# Mutating a minibinder against ribosomal RNA large subunit methyltransferase E

The target was ribosomal RNA large subunit methyltransferase E from Xanthomonas axonopodis pv. citri.

Target sequence: MPSRSKSSQRWLKEHFADPYVKKAQAEGMRSRAAYKLEELLQRDRLLKPGMVVVDLGAAPGGWSQQVRKSMGDSGRVVALDILDMPALAGVEFLHGDFREQAVLSQFEAMLGDVPVDLVLSDMAPNKSGMDAVDQPRMMHLAELAMEFADTHLKPGGAFLIKLFQGVGSDDYIRELRRRYEKVTIRKPAASRKRSPEVYALGQGKRVQIK

Starting binder sequence: DEELFKKLKEFIKELRKEYKKSIKEIAEKLKNAKSKEEKEKLYKEKIDVRQSTLKKARKYLKEKDGDILTEFEIDELSWEIVKNMIYS

Predicted structure:
Amino acid sequence: MPSRSKSSQRWLKEHFADPYVKKAQAEGMRSRAAYKLEELLQRDRLLKPGMVVVDLGAAPGGWSQQVRKSMGDSGRVVALDILDMPALAGVEFLHGDFREQAVLSQFEAMLGDVPVDLVLSDMAPNKSGMDAVDQPRMMHLAELAMEFADTHLKPGGAFLIKLFQGVGSDDYIRELRRRYEKVTIRKPAASRKRSPEVYALGQGKRVQIK
Amino acid sequence: DEELFKKLKEFIKELRKEYKKSIKEIAEKLKNAKSKEEKEKLYKEKIDVRQSTLKKARKYLKEKDGDILTEFEIDELSWEIVKNMIYS
């Protein structure tokens, strides 16, 4: 029978037959995630010139590229990821683990005391079929992102987050409805059909009562 | 096909075990660290472990499938594997 490398090559080629992977490569985007965000930004009209946008879970940079492309030369893109990535022009980047308080404090200092228009989070791991997904740990990351958004978004701002449907996701979406005037659940065309990933979009951040 | 997918799963499992062990050792050293300089060095080591883990995943894929995958495809799968490992 043929070597492991030959059978592995066929499986991986079928896995990467995704037209959005090829599109990303042809257009110089760092990942097909850029096209997931492109669809969401256009459909829900999330960006205007001059906005301050935070990108949590940014590496390798596809979402930050898409935001920068959509906003042109204006506004700020402030990004964070636990993994390093090649620099992107017009993107401020912190390499660190968002779960650590020291990293969060450093990120907040870099961001400054400015109202944020849009918070994006793509920190949840992709389901590739290679690993079991720890739903409680993913929901913990999502909760930290929601608390960050709650702290830093201006009233009327928006929050977009990747979730996996499962234990805890319904409660999370219910909490989003408490904090935002409109909550929409999206499944972008660039998402793999069998992936349970969805994107929760909260628009019109409510004024917090402390 | 099932056997080859199983071997990739075993690589990921072993890499995760190595990653978790390294992170746990650094966490134990952080408990005993007394100076700001010691703590900063240990945080840097944690970052280095994550970057090394990504390099190992990329190397495995390049060695096993580099003839038919572009650098972009190897990178994207490597990112997916390692982020799933770190966050799960």

All structures and binding outcomes described here were predicted by computation, and none was measured in an experiment.

## Helix 2 and the loop that follows it

The first mutant changed I to L at position 47, in the binder's helix 2, where isoleucine rested against the target's strand residue H95. Predicted binding improved with this mutation. L47 kept that contact and also reached target G96. Leucine branches farther from the backbone and generally suits a helix better, so either fit or helix stability may have helped. This mutant became the parent, the design on which further mutations were made.

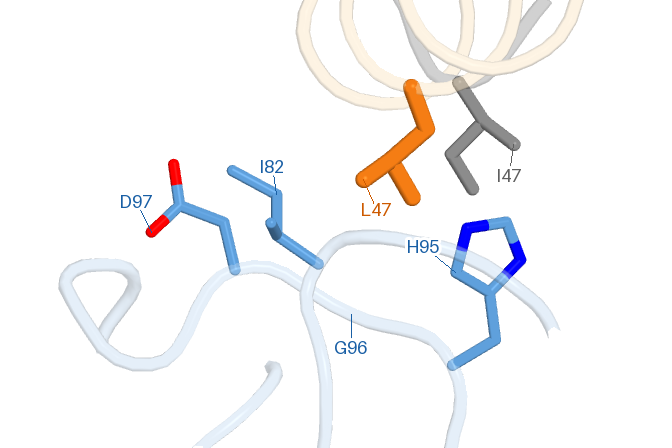
I to L at position 47 beside target I82, H95, G96 and D97, with the old side chain gray, the new one orange and target residues blue. Dashes in these pictures mark polar contacts in a single prediction; the discussion ignores those that don't recur across predictions.

In the loop after helix 2, L to M at position 69 replaced a leucine that lay against target F16. In the prediction, this essentially left binding as it was. M69 only grazed F16, suggesting that close packing there mattered little. The parent kept L69.

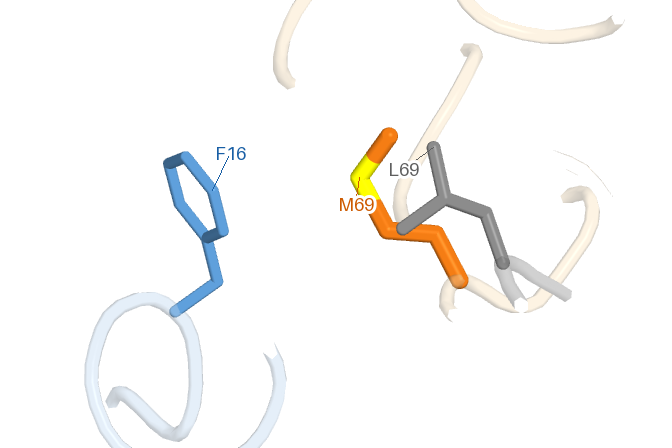
L to M at position 69, with target F16.

Back in helix 2, Q to F at position 51 removed a glutamine that touched target L83, D84 and H95 and hydrogen-bonded to the D84 backbone. This mutant was expected to bind far less tightly than the parent. It could not be placed reliably on the target, so its contacts were unknown. Phenylalanine cannot supply that hydrogen bond and may also have been too bulky for the site. Q51 stayed.

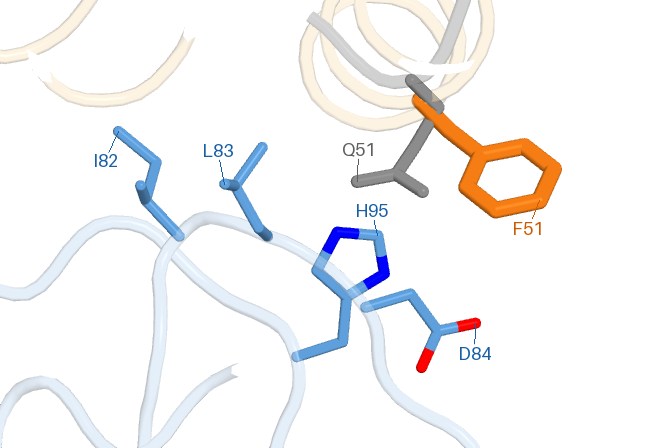
Q to F at position 51, with target I82, L83, D84 and H95.

## Helix 3 against the target's loops

Y to F at position 87 took the hydroxyl off a helix 3 ring that contacted target M123, A124, P125 and L141. When modelled, the mutant performed like the parent. F87 still met P125 and L141, now alongside target I82, R99 and M138. The ring, more than its hydroxyl, seemed to provide the useful packing. The mutation was not kept.

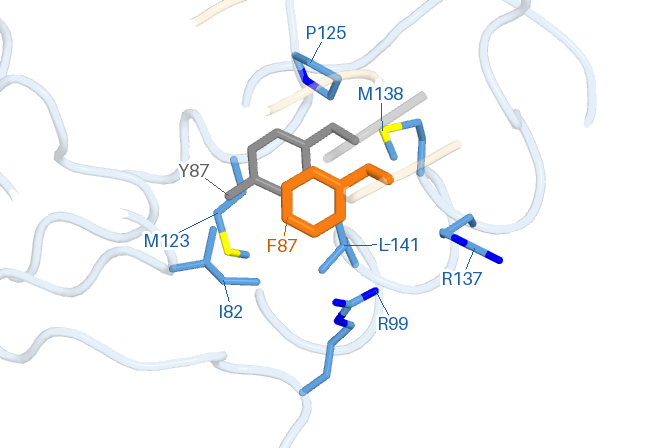
Y to F at position 87, with target I82, R99, M123, P125, M138 and L141.

Nearby, V to M at position 82 lengthened a side chain that leaned on target L83. Carrying methionine, the binder was predicted to be no different in strength from the parent. M82 touched the same leucine and found no other partner, so the added length apparently offered nothing. V82 was retained.

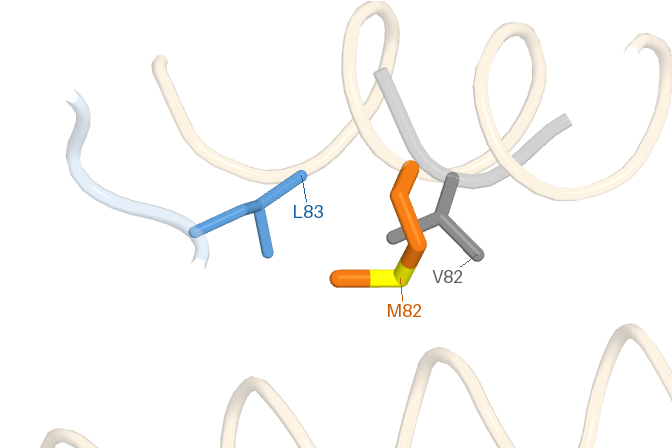
V to M at position 82, with target L83.

W to D at position 79 put a small acid in place of a large helix 3 ring spanning target A59, P60, L83 and M85. Computed binding held. D79 contacted only L83, which suggested that the tryptophan's broad coverage brought little net benefit. The parent was unchanged.

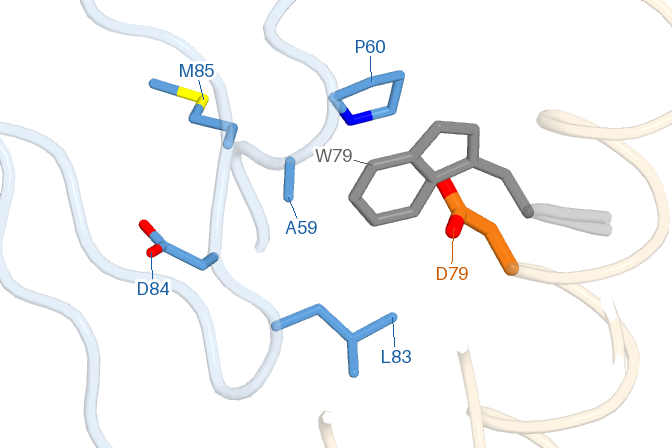
W to D at position 79, with target A59, P60, L83, D84 and M85.

## The binder's N-terminal end and the approach to helix 3

F to D at position 5 altered a helix 1 residue that had no consistent target partner in the parent. The modelled effect was to leave binding about where it had been. D5 formed a salt bridge with target R4 and a hydrogen bond with target S8. Water competes for such polar groups, which may explain why the new bonds brought no advantage. F5 stayed.

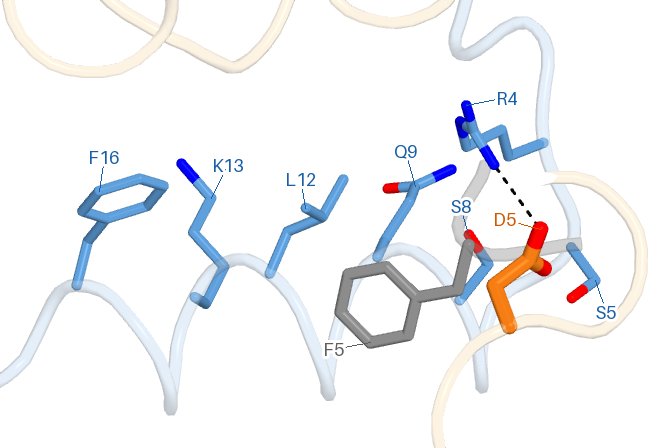
F to D at position 5, with target residues including R4, S5, S8 and Q9.

T to Y at position 70 enlarged a residue in the loop before helix 3, where threonine just brushed target Q25. The mutant was expected to bind more tightly than the parent. Y70 lay against both V21 and Q25, a turn apart on a target helix, and its ring probably covered surface that threonine could not reach. Elsewhere, binder E76 gained a hydrogen bond to target S31, and binder W79 gained one to the backbone of target D84. This mutant, carrying L47 and Y70, became the parent.

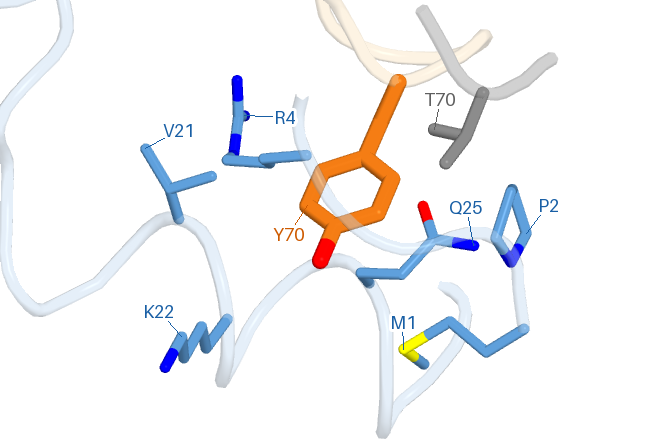
T to Y at position 70, with target residues including V21, K22 and Q25.

Early in helix 3, E to M at position 73 removed the charge from a side chain that touched target V21. On computational assessment, the mutant fell far short of the parent. No dependable bound arrangement emerged. The lone V21 contact did not explain so large a loss, although the glutamate may have contributed through its charge or by stabilizing the start of the helix. E73 was kept.

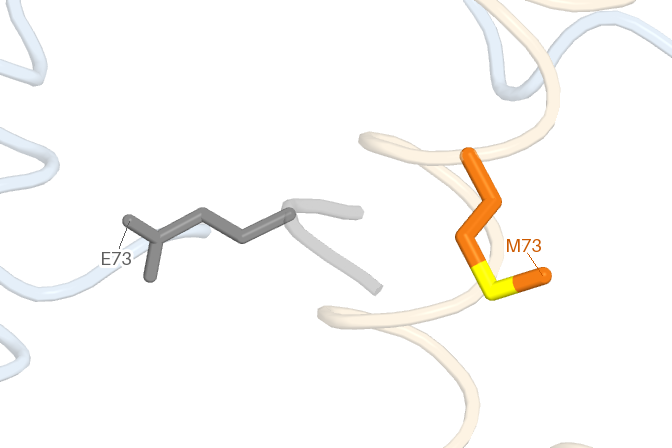
E to M at position 73, with the old binder laid onto the new pose and no target residue near enough to draw.

At the binder's N-terminus, D to V at position 1 replaced an aspartate with no lasting hold on the target. With valine there, the binder was predicted to be about as strong as the parent. V1 hydrogen-bonded to target S8 through its own backbone, an interaction that did not call for a valine side chain. The parent kept D1.

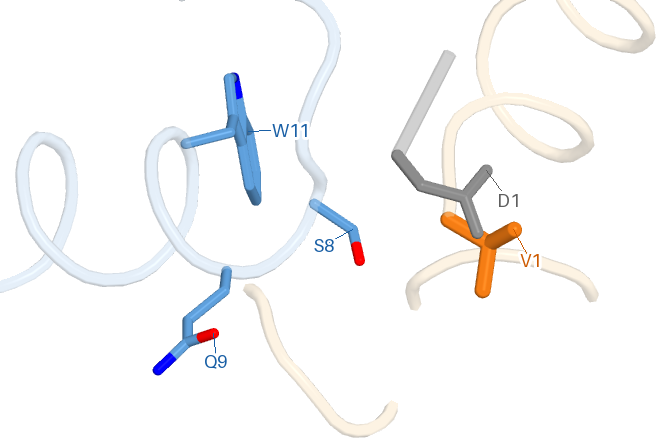
D to V at position 1, with target S8, Q9 and W11.

## Helix 3 and its flanking loops

N to I at position 84 changed a helix 3 residue that sat against target P125 and D131. Predicted binding worsened. I84 touched the same two residues, while binder Y87 lost its contact with target I82. A branched hydrocarbon may have suited the acidic D131 less well than a polar amide did, though the contacts alone did not settle the cause. N84 remained.

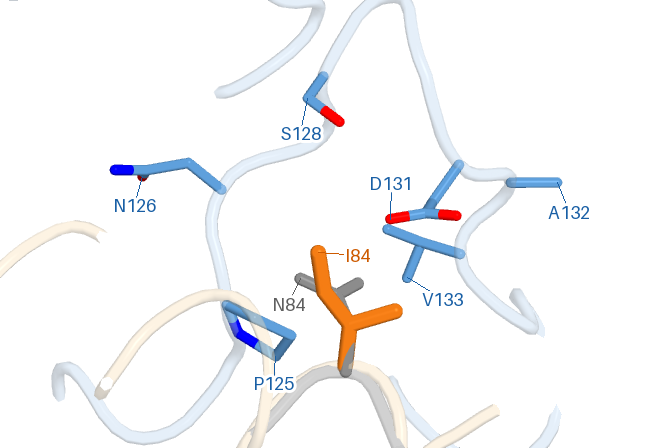
N to I at position 84, with target residues including P125, N126, S128 and D131.

L to F at position 69 put a ring on the loop before helix 3, where the current parent's leucine had no regular target contact. The computed effect was a slight reduction in binding. F69 reached target W11, L12 and H15, but binder W79 lost its hydrogen bond to the target D84 backbone. Since flexible methionine had been tolerated here, the rigid ring may have cost a little more to accommodate than its contacts repaid. L69 stayed.

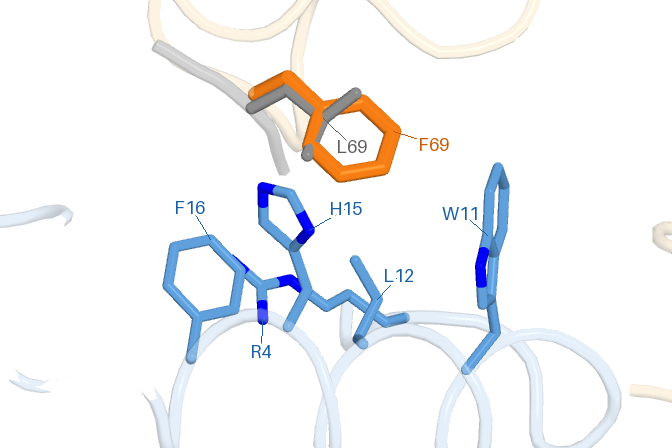
L to F at position 69, with target R4, W11, L12, H15 and F16.

Y to F at position 87 was tried again, now in the Y70 parent, where the tyrosine met target I82, R99, P125 and L141. The mutant was expected to bind as well as the parent. F87 traded target R99 for R137 and M138 and kept the other partners, again suggesting that either ring could fill this largely nonpolar site. Y87 was retained.

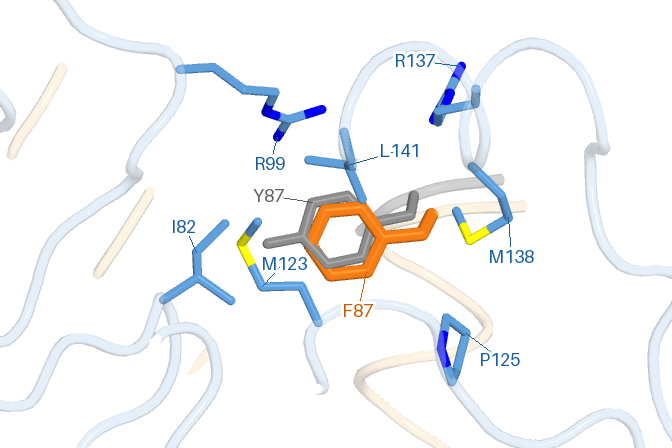
Y to F at position 87, with target I82, R99, P125, R137, M138 and L141.

W to V at position 79 shrank the side chain that covered target A59, P60, L83 and M85 and hydrogen-bonded to the D84 backbone. When modelled, the mutant outperformed the parent. V79 touched only P60 and L83, and no contacts were gained elsewhere, so added interactions could not account for the result. One reading was that a small residue fitted more easily here: aspartate had offset that benefit by setting a charge beside nonpolar groups, whereas valine matched them. The new parent carried L47, Y70 and V79.

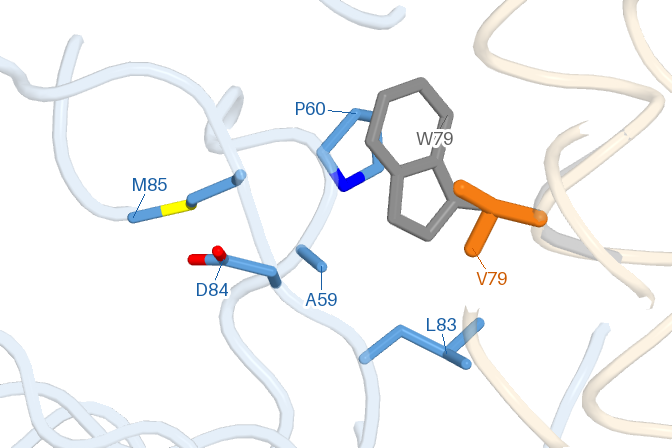
W to V at position 79, with target A59, P60, L83, D84 and M85.

At the binder's C-terminus, S to Q at position 88 changed a residue whose backbone hydrogen-bonded to target R137. Carrying glutamine, the binder was predicted to be neither stronger nor weaker than the parent. Q88 kept that bond and added one to target S128, while the binder shifted on the target. The extra bond may have been worth little at a mobile chain end. S88 stayed.

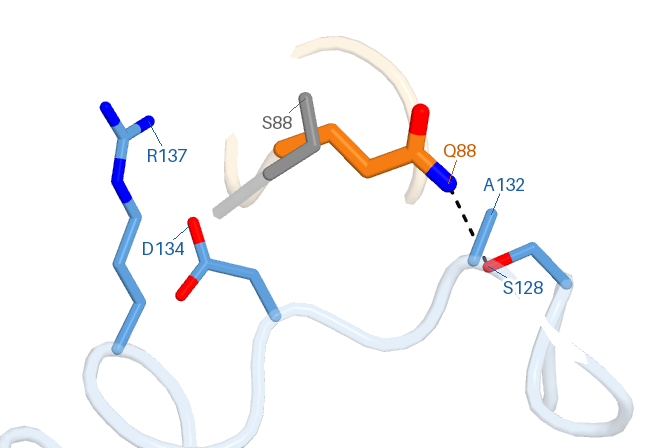
S to Q at position 88, with target S128, A132, D134 and R137.

Y to F at position 87 was then made in the V79 parent, whose tyrosine contacted target I82, R99, P125, M138 and L141. Modelled binding held steady. F87 had exactly the same partners, supporting the inference that the hydroxyl was dispensable. The parent remained as it was.

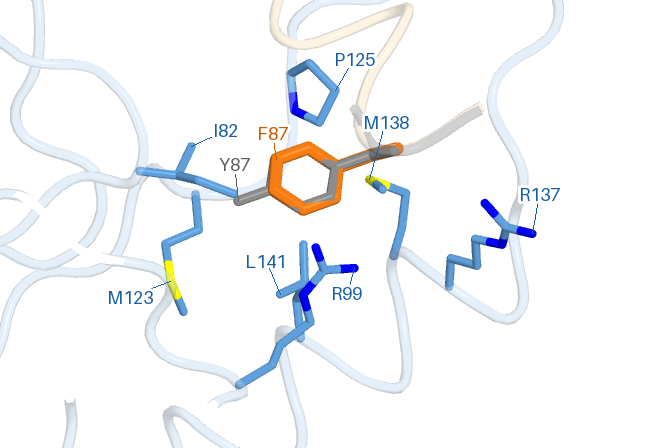
Y to F at position 87 in the V79 parent, with target I82, R99, P125, M138 and L141.

## The binder's N-terminus and the site around target D81

D to Y at position 1 replaced a residue whose backbone, in this parent, hydrogen-bonded to target S8. The mutation made essentially no difference to predicted binding. Y1 lay against target F16 instead. With aspartate, valine and tyrosine all faring alike, this tip of the binder seemed too loosely held to matter much. D1 was kept.

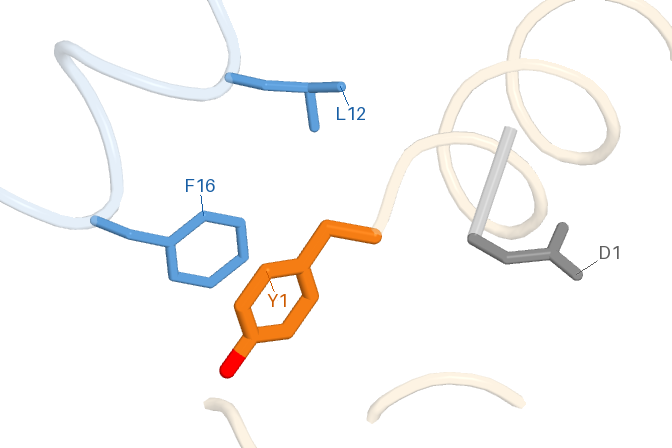
D to Y at position 1, with the old binder laid onto the new pose, beside target L12 and F16.

In helix 3, K to R at position 83 exchanged a lysine that formed a salt bridge with target D81, hydrogen-bonded to the target A59 backbone and touched target L83 and P125. The mutant was expected to bind about as tightly as the parent. R83 preserved all of these interactions except the L83 contact, probably because both side chains offer a positive charge and hydrogen-bond donors on a long stem. K83 stayed.

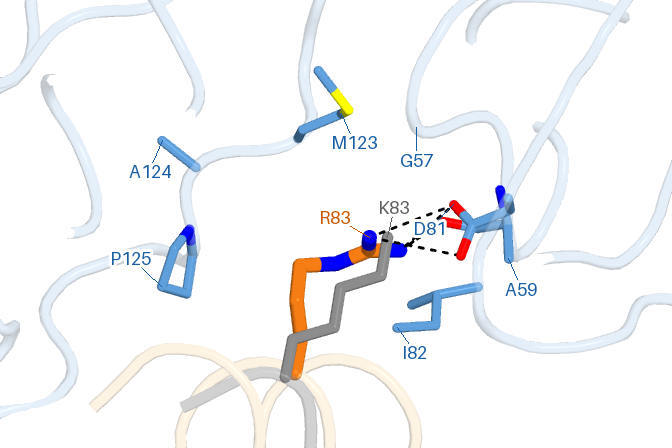
K to R at position 83, with target residues including G57, A59, D81 and P125.

## The interface as a whole

The best design in the series combined I to L at position 47, T to Y at position 70 and W to V at position 79. It was predicted to bind far better than the starting design, and its interface was modelled with confidence.

Final binder sequence: DEELFKKLKEFIKELRKEYKKSIKEIAEKLKNAKSKEEKEKLYKEKLDVRQSTLKKARKYLKEKDGDILYEFEIDELSVEIVKNMIYS

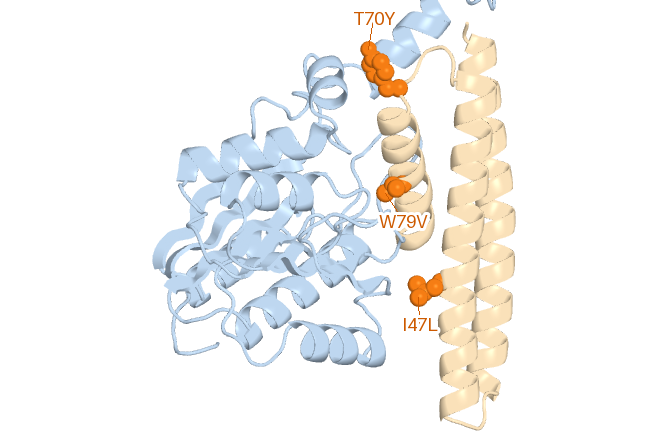
The whole final complex, with the target pale blue, the binder pale orange and the changed side chains L47, Y70 and V79 as orange spheres.

The predictions favored a binder that laid helix 3 along the target's loops and supported it on both sides. On that helix, they preferred a compact nonpolar valine at position 79 against target P60 and L83. They accepted either lysine or arginine at 83 for target D81 and A59, and either tyrosine or phenylalanine at 87 near target P125 and L141. On one side, helix 2 did best with leucine at 47 by target H95 and G96, and a hydrogen-bonding glutamine at 51 for the target D84 backbone. On the other, tyrosine at 70 covered target V21 and Q25. Binder R50 and E76 formed salt bridges with target D97 and R32, respectively, and binder F72 and I86 added packing, but these four were never varied.

The predictions argued against trading polar Q51, E73 or N84 for the hydrophobic residues tried, most strongly at 51 and 73, and mildly against phenylalanine at 69. They were indifferent to the mutations at positions 1, 5, 82 and 88. Overall, they favored side chains whose size and polarity suited the local target surface, and extra contacts alone were a poor guide to better predicted binding.